# Designing a nanobody against RodZ

Let us begin with a leucine, the last of a cluster of leucines in a helical stretch of the bacterial cytoskeleton protein RodZ. Its greasy, branched side chain is part of the surface we are offering to a nanobody.

Here is the target: MRHRLRQSPRLSCLPVPLESVLLRLIANGLVMDFSGDCWVQVVDATGKSLVSGIQKSGSRLNLAGKAPFKLTLGAPASVQVQFQGKPVDLSRFVKSNRVARLTVAAQ

And here is the starting binder: QLQLVESGGGLVQAGGSLRLSCTASGSINAMGWFRQGPGKEREFVAVINWSGGTTYYVDSVKGRFTISRDNAKNTLYLQMNSLKSEDTAVYYCAAASVGDVIIRVYWGKGTRVTVSS

The predicted pose of the binder on its target:
Amino acid sequence: MRHRLRQSPRLSCLPVPLESVLLRLIANGLVMDFSGDCWVQVVDATGKSLVSGIQKSGSRLNLAGKAPFKLTLGAPASVQVQFQGKPVDLSRFVKSNRVARLTVAAQ
Amino acid sequence: QLQLVESGGGLVQAGGSLRLSCTASGSINAMGWFRQGPGKEREFVAVINWSGGTTYYVDSVKGRFTISRDNAKNTLYLQMNSLKSEDTAVYYCAAASVGDVIIRVYWGKGTRVTVSS
Repeated sequence: MRHRLRQSPRLSCLPVPLESVLLRLIANGLVMDFSGDCWVQVVDATGKSLVSGIQKSGSRLNLAGKAPFKLTLGAPASVQVQFQGKPVDLSRFVKSNRVARLTVAAQ
Repeated sequence: QLQLVESGGGLVQAGGSLRLSCTASGSINAMGWFRQGPGKEREFVAVINWSGGTTYYVDSVKGRFTISRDNAKNTLYLQMNSLKSEDTAVYYCAAASVGDVIIRVYWGKGTRVTVSS
């Protein structure tokens, strides 16, 4: 993966982290980058709450647990989510201006 | 606190070889090599899953560089062959380690590689 920015409209001052190449090798790795304040809850397959609360703009969560994960995102336009190094599509929640509630699972 | 210590850098002529090492002080789940050339941003070189050994390389080093690990010595290696002047950089070891539910990434201080023509 080159570090070159693609100049996309979603690109803030934080490019895709260089560490993401390394993190995608972590099985069940869940990464969230916040471009705005967003309430978040993540619960893994064992029922363990990995995080619950407000995440501030500019923060990043690197979580490991047992997939599938149940995610609740209060401001989905303000977060980019990656699972196993691949983006999780939140566009339907952003377009409908709704709280994102979704399950993230390995294939 | 996980510590990473790189070694093996130096001056080498183009076409030559070097082997970098990085020893970790604790438990690791993935490791890799990154580099920063003069006036450039740090870039990915190669990464390896620690338990399973799955590897990925940046296209520019495929066929020339080989990443490997020795689980018993908790040591990561980078064999660099057919070195070119554009490989001149400070090479950094990085590791991802899973504690309870947090993945932490640690960086070494780097080892300098200079490829002369």

Every structure and outcome that follows comes from a computer prediction, and none has been checked by experiment. Numbering runs sequentially along each chain, without any antibody scheme. Mutations are always in the binder, and I flag target residues as the target's. Each design is built from the best so far, the incumbent, and compared with it. Our first incumbent is the starting binder, which the prediction cannot place on RodZ with confidence.

1. G32E/I48V/T54E comes out behind in the prediction. It puts glutamates just after the first binding loop, CDR1, and within the second, CDR2, whose opening isoleucine it also shortens. Neither this design nor the incumbent has a reliable placement, so contacts cannot explain the loss.

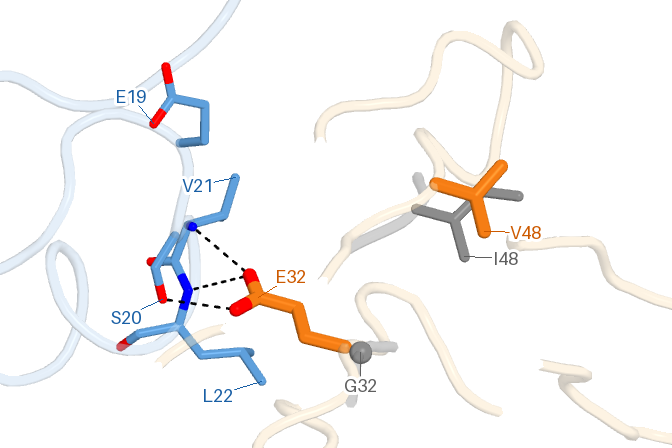
G32E and I48V near target Glu19, Val21 and Leu22, with the old binder laid onto the new pose, old side chains gray, new ones orange and target residues blue. These views use one predicted model apiece and draw its polar contacts as dashes; the discussion ignores those that don't recur across predictions.

2. I103T/V105L scores below the incumbent. In the third loop, CDR3, an isoleucine becomes smaller and more polar while a valine grows into leucine. The binding position is still uncertain, leaving no contacts to compare, and we keep the starting sequence.

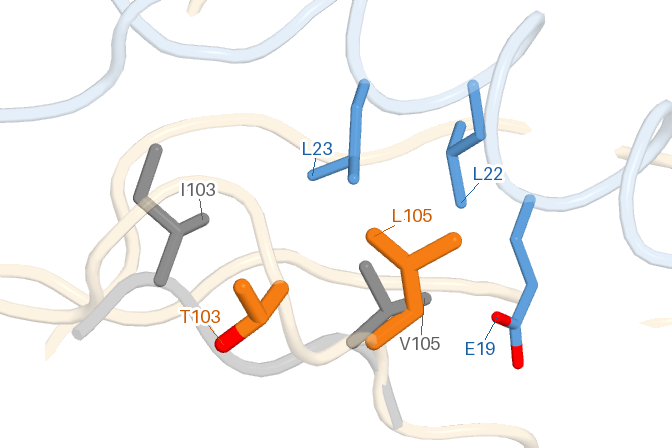
I103T and V105L beside target Glu19, Leu22 and Leu23, with the old binder overlaid on the new pose.

3. With I48M/V98I/D100G, predicted binding is improved, and we have a new incumbent. The binder now settles into a definite position: Ile98 in CDR3 rests against target Ala64, Gly100 grazes that same alanine, and Met48 brushes target Leu25. Adding hydrocarbon and removing a charge may suit this nonpolar patch, but we cannot single out one mutation.

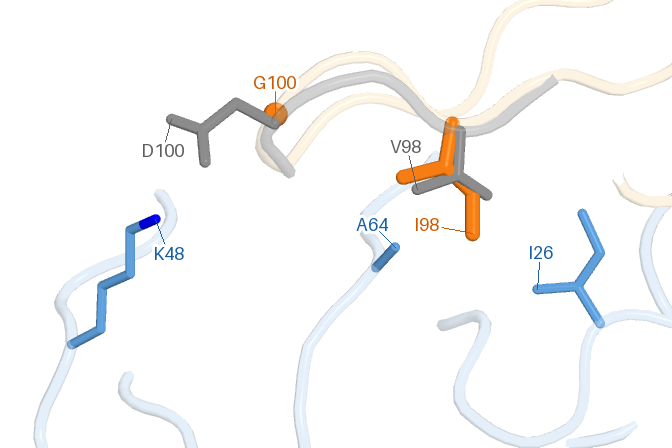
V98I and D100G with target Ile26, Lys48 and Ala64.

4. M31Y/V47L/V105H is predicted to be very harmful. In the incumbent, Val47 nestles against target Val21, Leu22 and Leu25, Val105 meets target Glu19 and Leu23, and Met31 just reaches target Leu22. All three replacements are larger, and the placement becomes unreliable, perhaps because they crowd the helix.

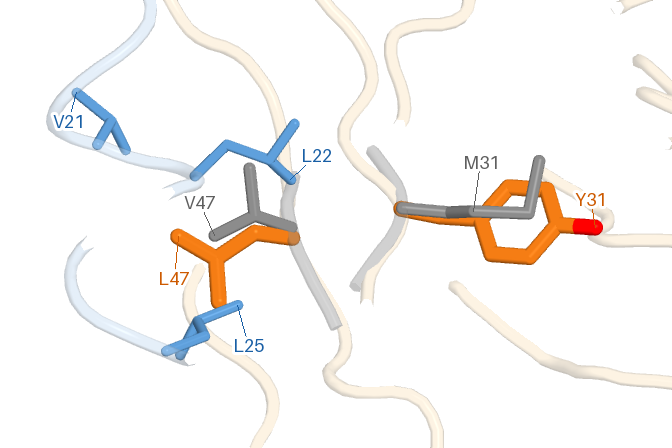
V47L and M31Y laid onto the earlier pose, beside target Val21, Leu22 and Leu25.

5. Under N49S/G52D/I103V, the modelled interaction gets weaker. The incumbent's Asn49 hydrogen-bonds to the backbone of target Leu25, while Gly52 has no steady partner. Ile103 bridges helix and strand, touching target Leu23, Ile26, Asn62, Leu63 and Ala64. Shorter side chains at 49 and 103 may fail to reach, which would fit the loss of a clear pose.

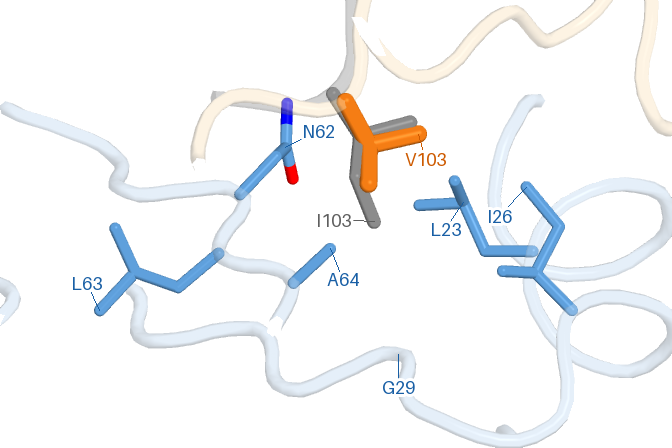
I103V among target Leu23, Ile26, Asn62, Leu63 and Ala64.

6. Y56A/I103L reduces predicted binding. Alanine removes the ring, just past CDR2, that lies against target Leu25. Leucine keeps the size of Ile103 but moves its branch point, which may alter the fit between helix and strand. Either could explain why this design has no dependable placement.

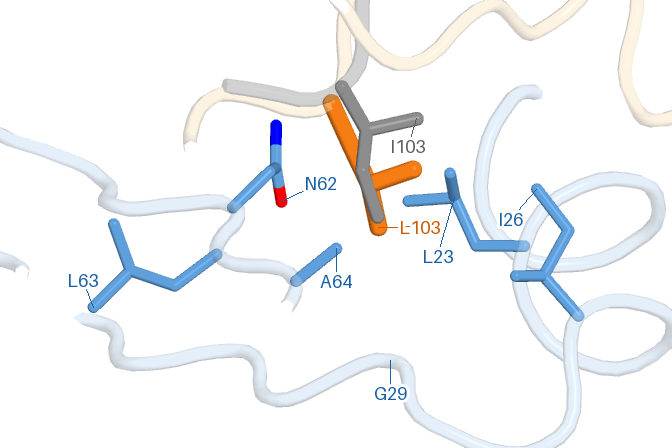
I103L with target Leu23, Ile26 and Asn62 through Ala64.

7. I102E/V105I comes out ahead in the prediction and is carried forward. Ile105 meets target Glu19 and Leu23 as valine does, possibly filling the space better with its extra carbon. Position 102 is peripheral, and glutamate keeps a light touch on target Asn62 while losing one on Leu63. Binder Asn49 also gains packing against target Leu25.

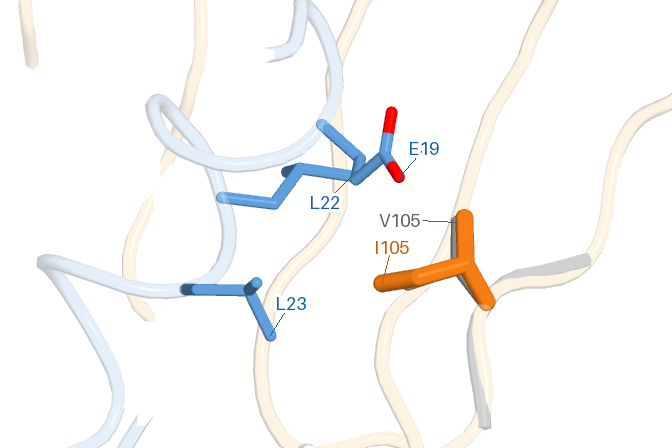
V105I beside target Glu19, Leu22 and Leu23.

8. G100H/I105V scores far below the incumbent. Histidine replaces a glycine that skims target Ala64, position 105 gives back its extra carbon, and the pose becomes doubtful. Valine at 105 is compatible with a clear pose in design 3, so I suspect the loop needs glycine's small size or flexibility, though this pair cannot prove it.

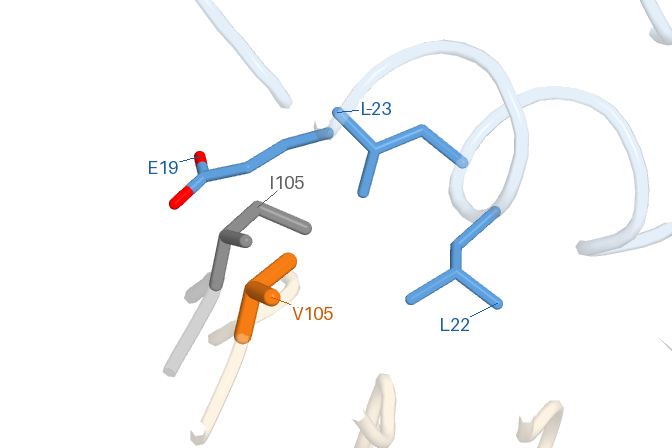
I105V next to target Glu19, Leu22 and Leu23.

9. For M48I/T54S/R104K/I105V, predicted binding is sharply reduced. The swaps look conservative, yet no trustworthy placement survives. Thr54 and Arg104 have no steady target contact, whereas Met48 brushes target Leu25 and Ile105 leans on target Glu19 and Leu23. Reverting those two may be the cost, although indirect effects on loop shape are also possible.

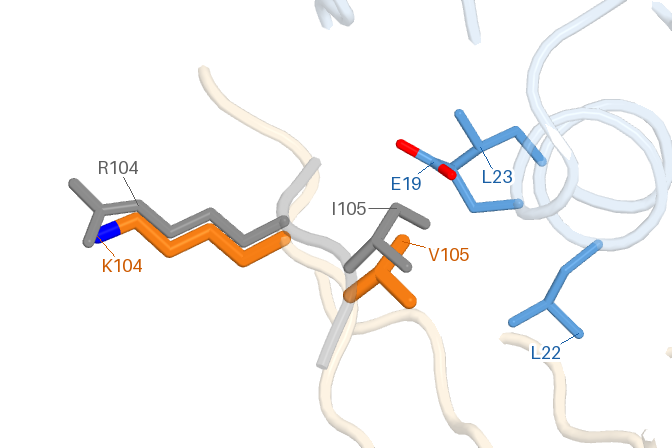
I105V and R104K with target Glu19, Leu22 and Leu23.

10. A30K/I103L comes out far behind in the prediction. Ala30 in CDR1 sits against target Leu25, where a long, charged lysine would probably fit poorly. Leucine again reshapes the side chain between the target's helix and strand. The new design cannot be placed reliably, and the blame may be shared.

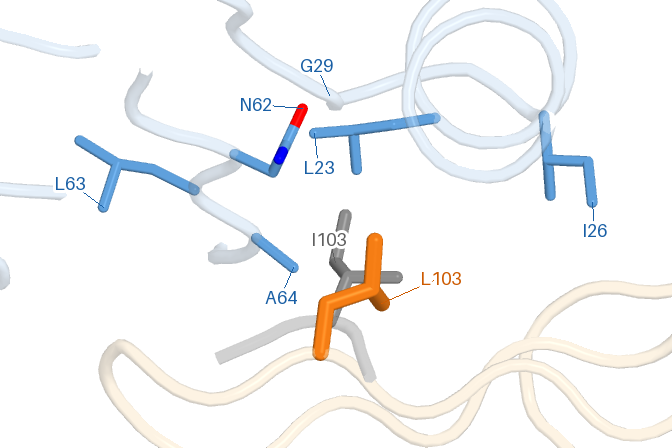
I103L amid target Leu23, Ile26, Gly29 and Leu63.

11. M48I/T54S/I103T makes the modelled interaction much weaker. Alongside the two CDR2 swaps from design 9, it puts a hydroxyl where Ile103 meets target Leu23, Ile26 and Leu63. Burying a polar group among hydrocarbons is generally costly and may contribute to the uncertain pose, but the threonine is not tested alone.

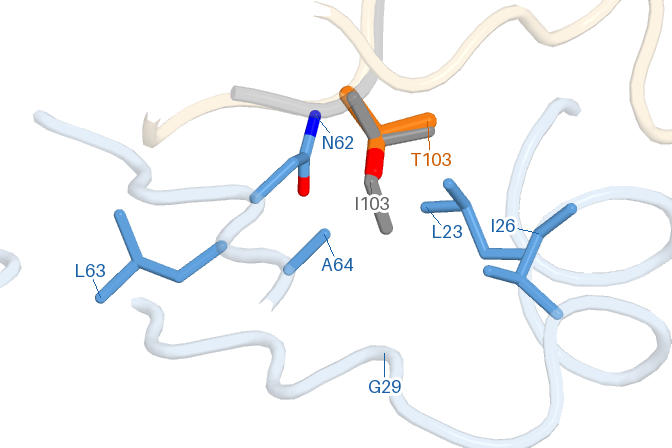
I103T laid onto the earlier pose, among target Leu23, Ile26, Asn62 and Leu63.

12. S51E/G99E is predicted to be helpful, and this design becomes the incumbent. Neither position, one in CDR2 and one in CDR3, steadily touches the target before or after. Binder Asn49 even loses its packing against target Leu25, although it keeps the hydrogen bond. The contacts do not explain this gain.

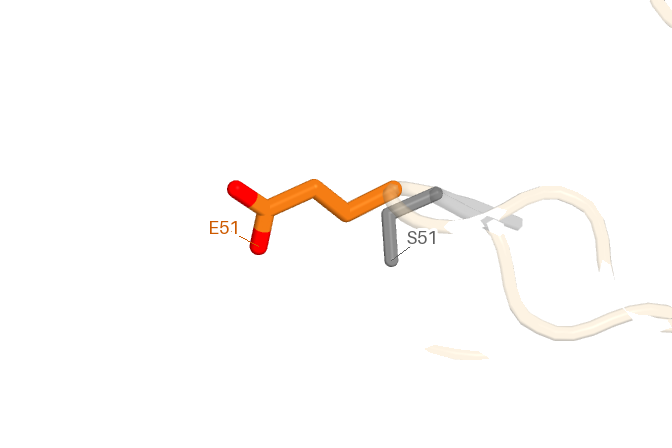
S51E, with no target residue close enough to draw.

13. With A30L/V101I, predicted binding is greatly reduced. The incumbent's Ala30 lies against target Leu25, while Val101 touches target Leu50 and forms a backbone hydrogen bond with target Ala64. Both mutations add hydrocarbon, yet the placement turns uncertain. One or both of these spaces may already be full.

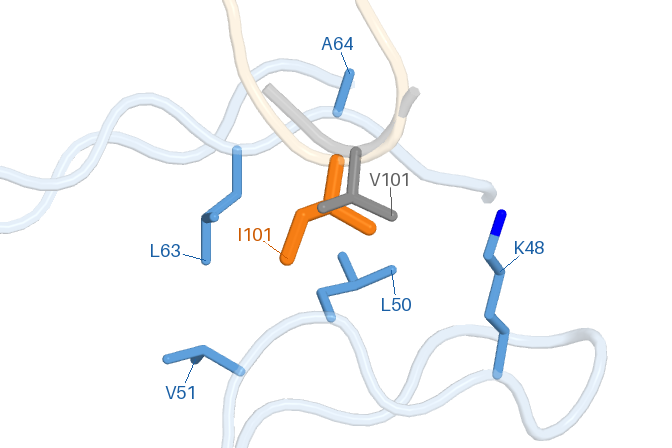
V101I laid onto the earlier pose, near target Lys48, Leu50 and Ala64.

14. N29V/A94L/A96K/I103E scores far below the incumbent. Asn29 and Ala94 make only glancing contacts, with target Ile26 and Leu22 respectively, while Ala96 and Ile103 both press against target Ile26. Charges at those last two positions would probably have to shed water in greasy surroundings, one plausible reason that no clear pose emerges.

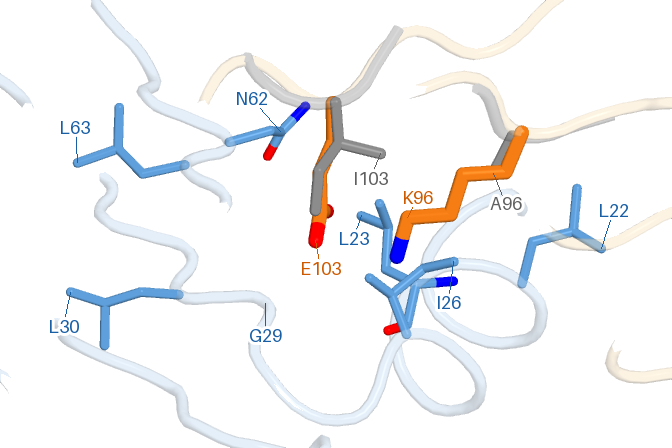
I103E and A96K laid onto the earlier pose, with target Leu22, Leu23, Ile26 and Leu63.

15. G32A/N49R/I98T is predicted to be strongly harmful. It adds a methyl close to target Leu22, replaces the asparagine that bonds to the backbone of target Leu25, and makes position 98 polar beside target Ile26 and Ala64. Any of these could disturb the fit, and the new placement is too unsure to tell us which.

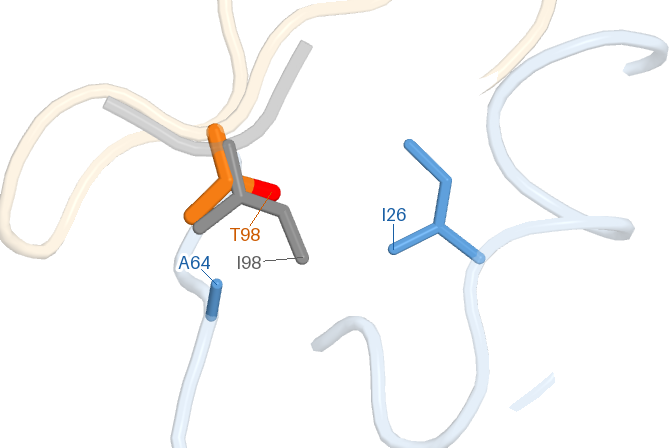
I98T beside target Ile26 and Ala64.

16. Under M48I/T54S/I98P/E102M, the modelled interaction gets much weaker. Proline restricts the CDR3 backbone and removes the isoleucine lying against target Ile26 and Ala64, while Glu102 has only faint contacts to lose. Proline is a plausible cause of the unsettled pose, but M48I/T54S also appears in the large losses of designs 9 and 11.

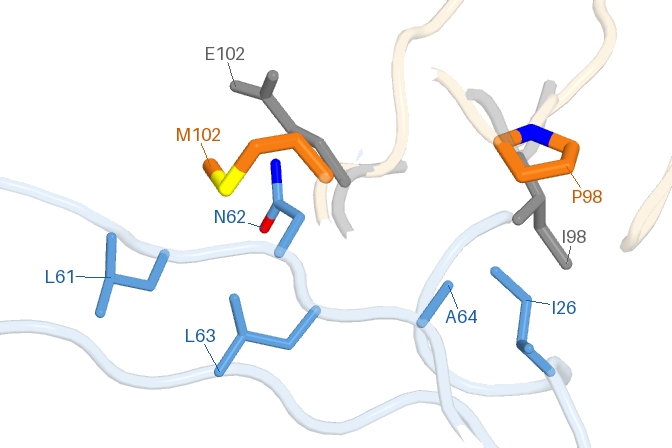
E102M and I98P with target Ile26 and Leu61 through Ala64.

17. M31I/T55A/Y56N/S97A scores above the incumbent and replaces it. Ile31 grazes target Leu22 as methionine does, and positions 55 and 97 remain without steady contacts. Asn56 only brushes target Leu25, where tyrosine makes fuller contact. So the ring is dispensable in this setting, but the contacts offer no clear reason for the improvement.

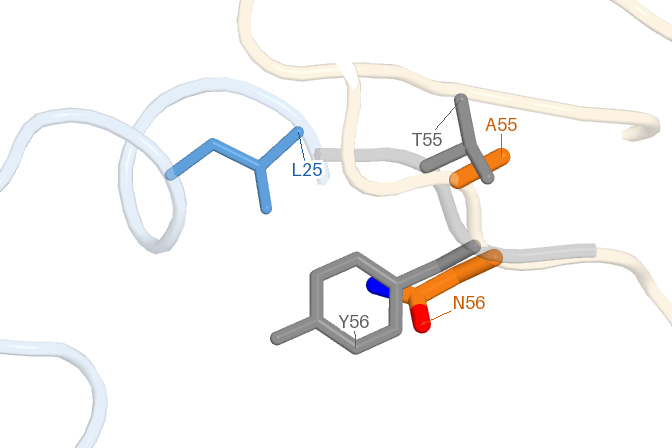
Y56N and T55A near target Leu25.

18. A96G/I98T comes out behind in the prediction. The binder keeps a definite pose, and Thr98 gains a hydrogen bond to target Asn28. However, Thr98 loses target Ile26, which Gly96 now only skims. Binder Asn29 and Ala30 pick up packing there, while Ile103 loses its packing against target Asn62 and Leu63. The new contacts apparently do not repay the looser CDR3 fit.

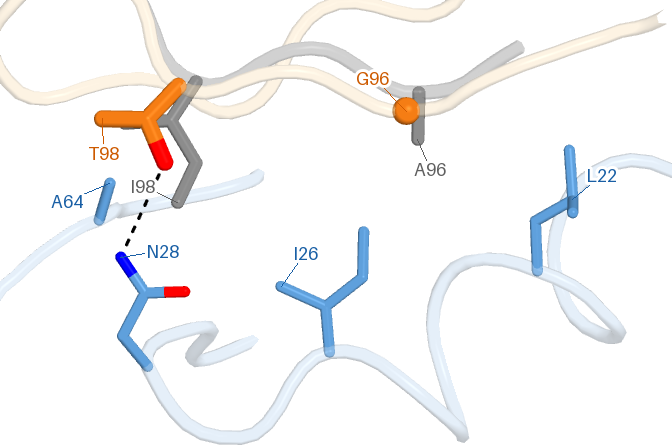
I98T and A96G with target Leu22, Ile26, Asn28 and Ala64.

19. I98V/E102I reduces predicted binding. Valine still rests against target Ala64 but no longer reaches target Ile26, and Ile102 makes only light contacts along the target's strand. Both mutations restore starting residues. The lost reach to target Ile26 echoes design 18 and may matter, though the removal of Glu102 could too.

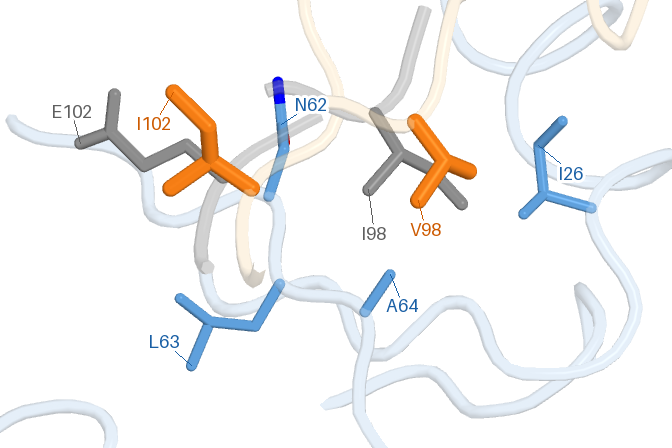
I98V and E102I beside target Ile26, Asn62, Leu63 and Ala64.

The best overall is design 17, carrying M31I/I48M/S51E/T55A/Y56N/S97A/V98I/G99E/D100G/I102E/V105I. It comes out far ahead of the start in the prediction, with moderate confidence in its modelled interface.

Here is its sequence: QLQLVESGGGLVQAGGSLRLSCTASGSINAIGWFRQGPGKEREFVAVMNWEGGTANYVDSVKGRFTISRDNAKNTLYLQMNSLKSEDTAVYYCAAAAIEGVEIRIYWGKGTRVTVSS

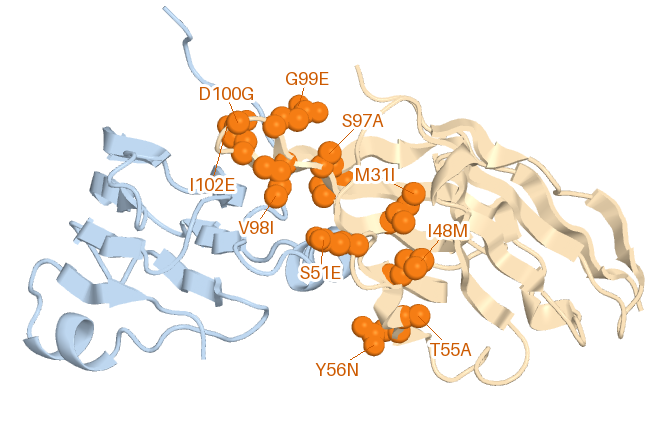
The whole final complex, with the target pale blue, the binder pale orange and side chains that differ from the start as orange spheres.

So what does RodZ want from a binder? The predictions favor a closely fitted hydrophobic surface around its helix. Binder Val47 covers target Val21, Leu22 and Leu25, supported by framework residues: Phe34 against target Leu18 and Leu22, Phe44 against target Val21, Arg42 against target Leu18, and Trp107 against target Glu19. Target Leu25, our opening leucine, also takes a small Ala30 beside it and a hydrogen bond from Asn49 to its backbone.

In CDR3, the predictions favor Val101 and Ile103, whose backbones hydrogen-bond to the target's strand at Ala64 and Asn62 respectively. Ile103 reaches across to the helix, and every design that replaces it falls behind, though always with other mutations aboard. The preferred neighbors are a small Ala96 and a longer Ile98 against target Ile26, glycine at 100, and isoleucine at 105 against target Glu19 and Leu23.

Glutamate is accommodated at 51, 99 and 102, where target contact is faint or absent. What the predictions advise against, with the caution that no mutation is tested alone, is charge or polarity in the hydrophobic center, extra bulk at 30, 47 or 101, and shortening the side chains that reach target Ile26.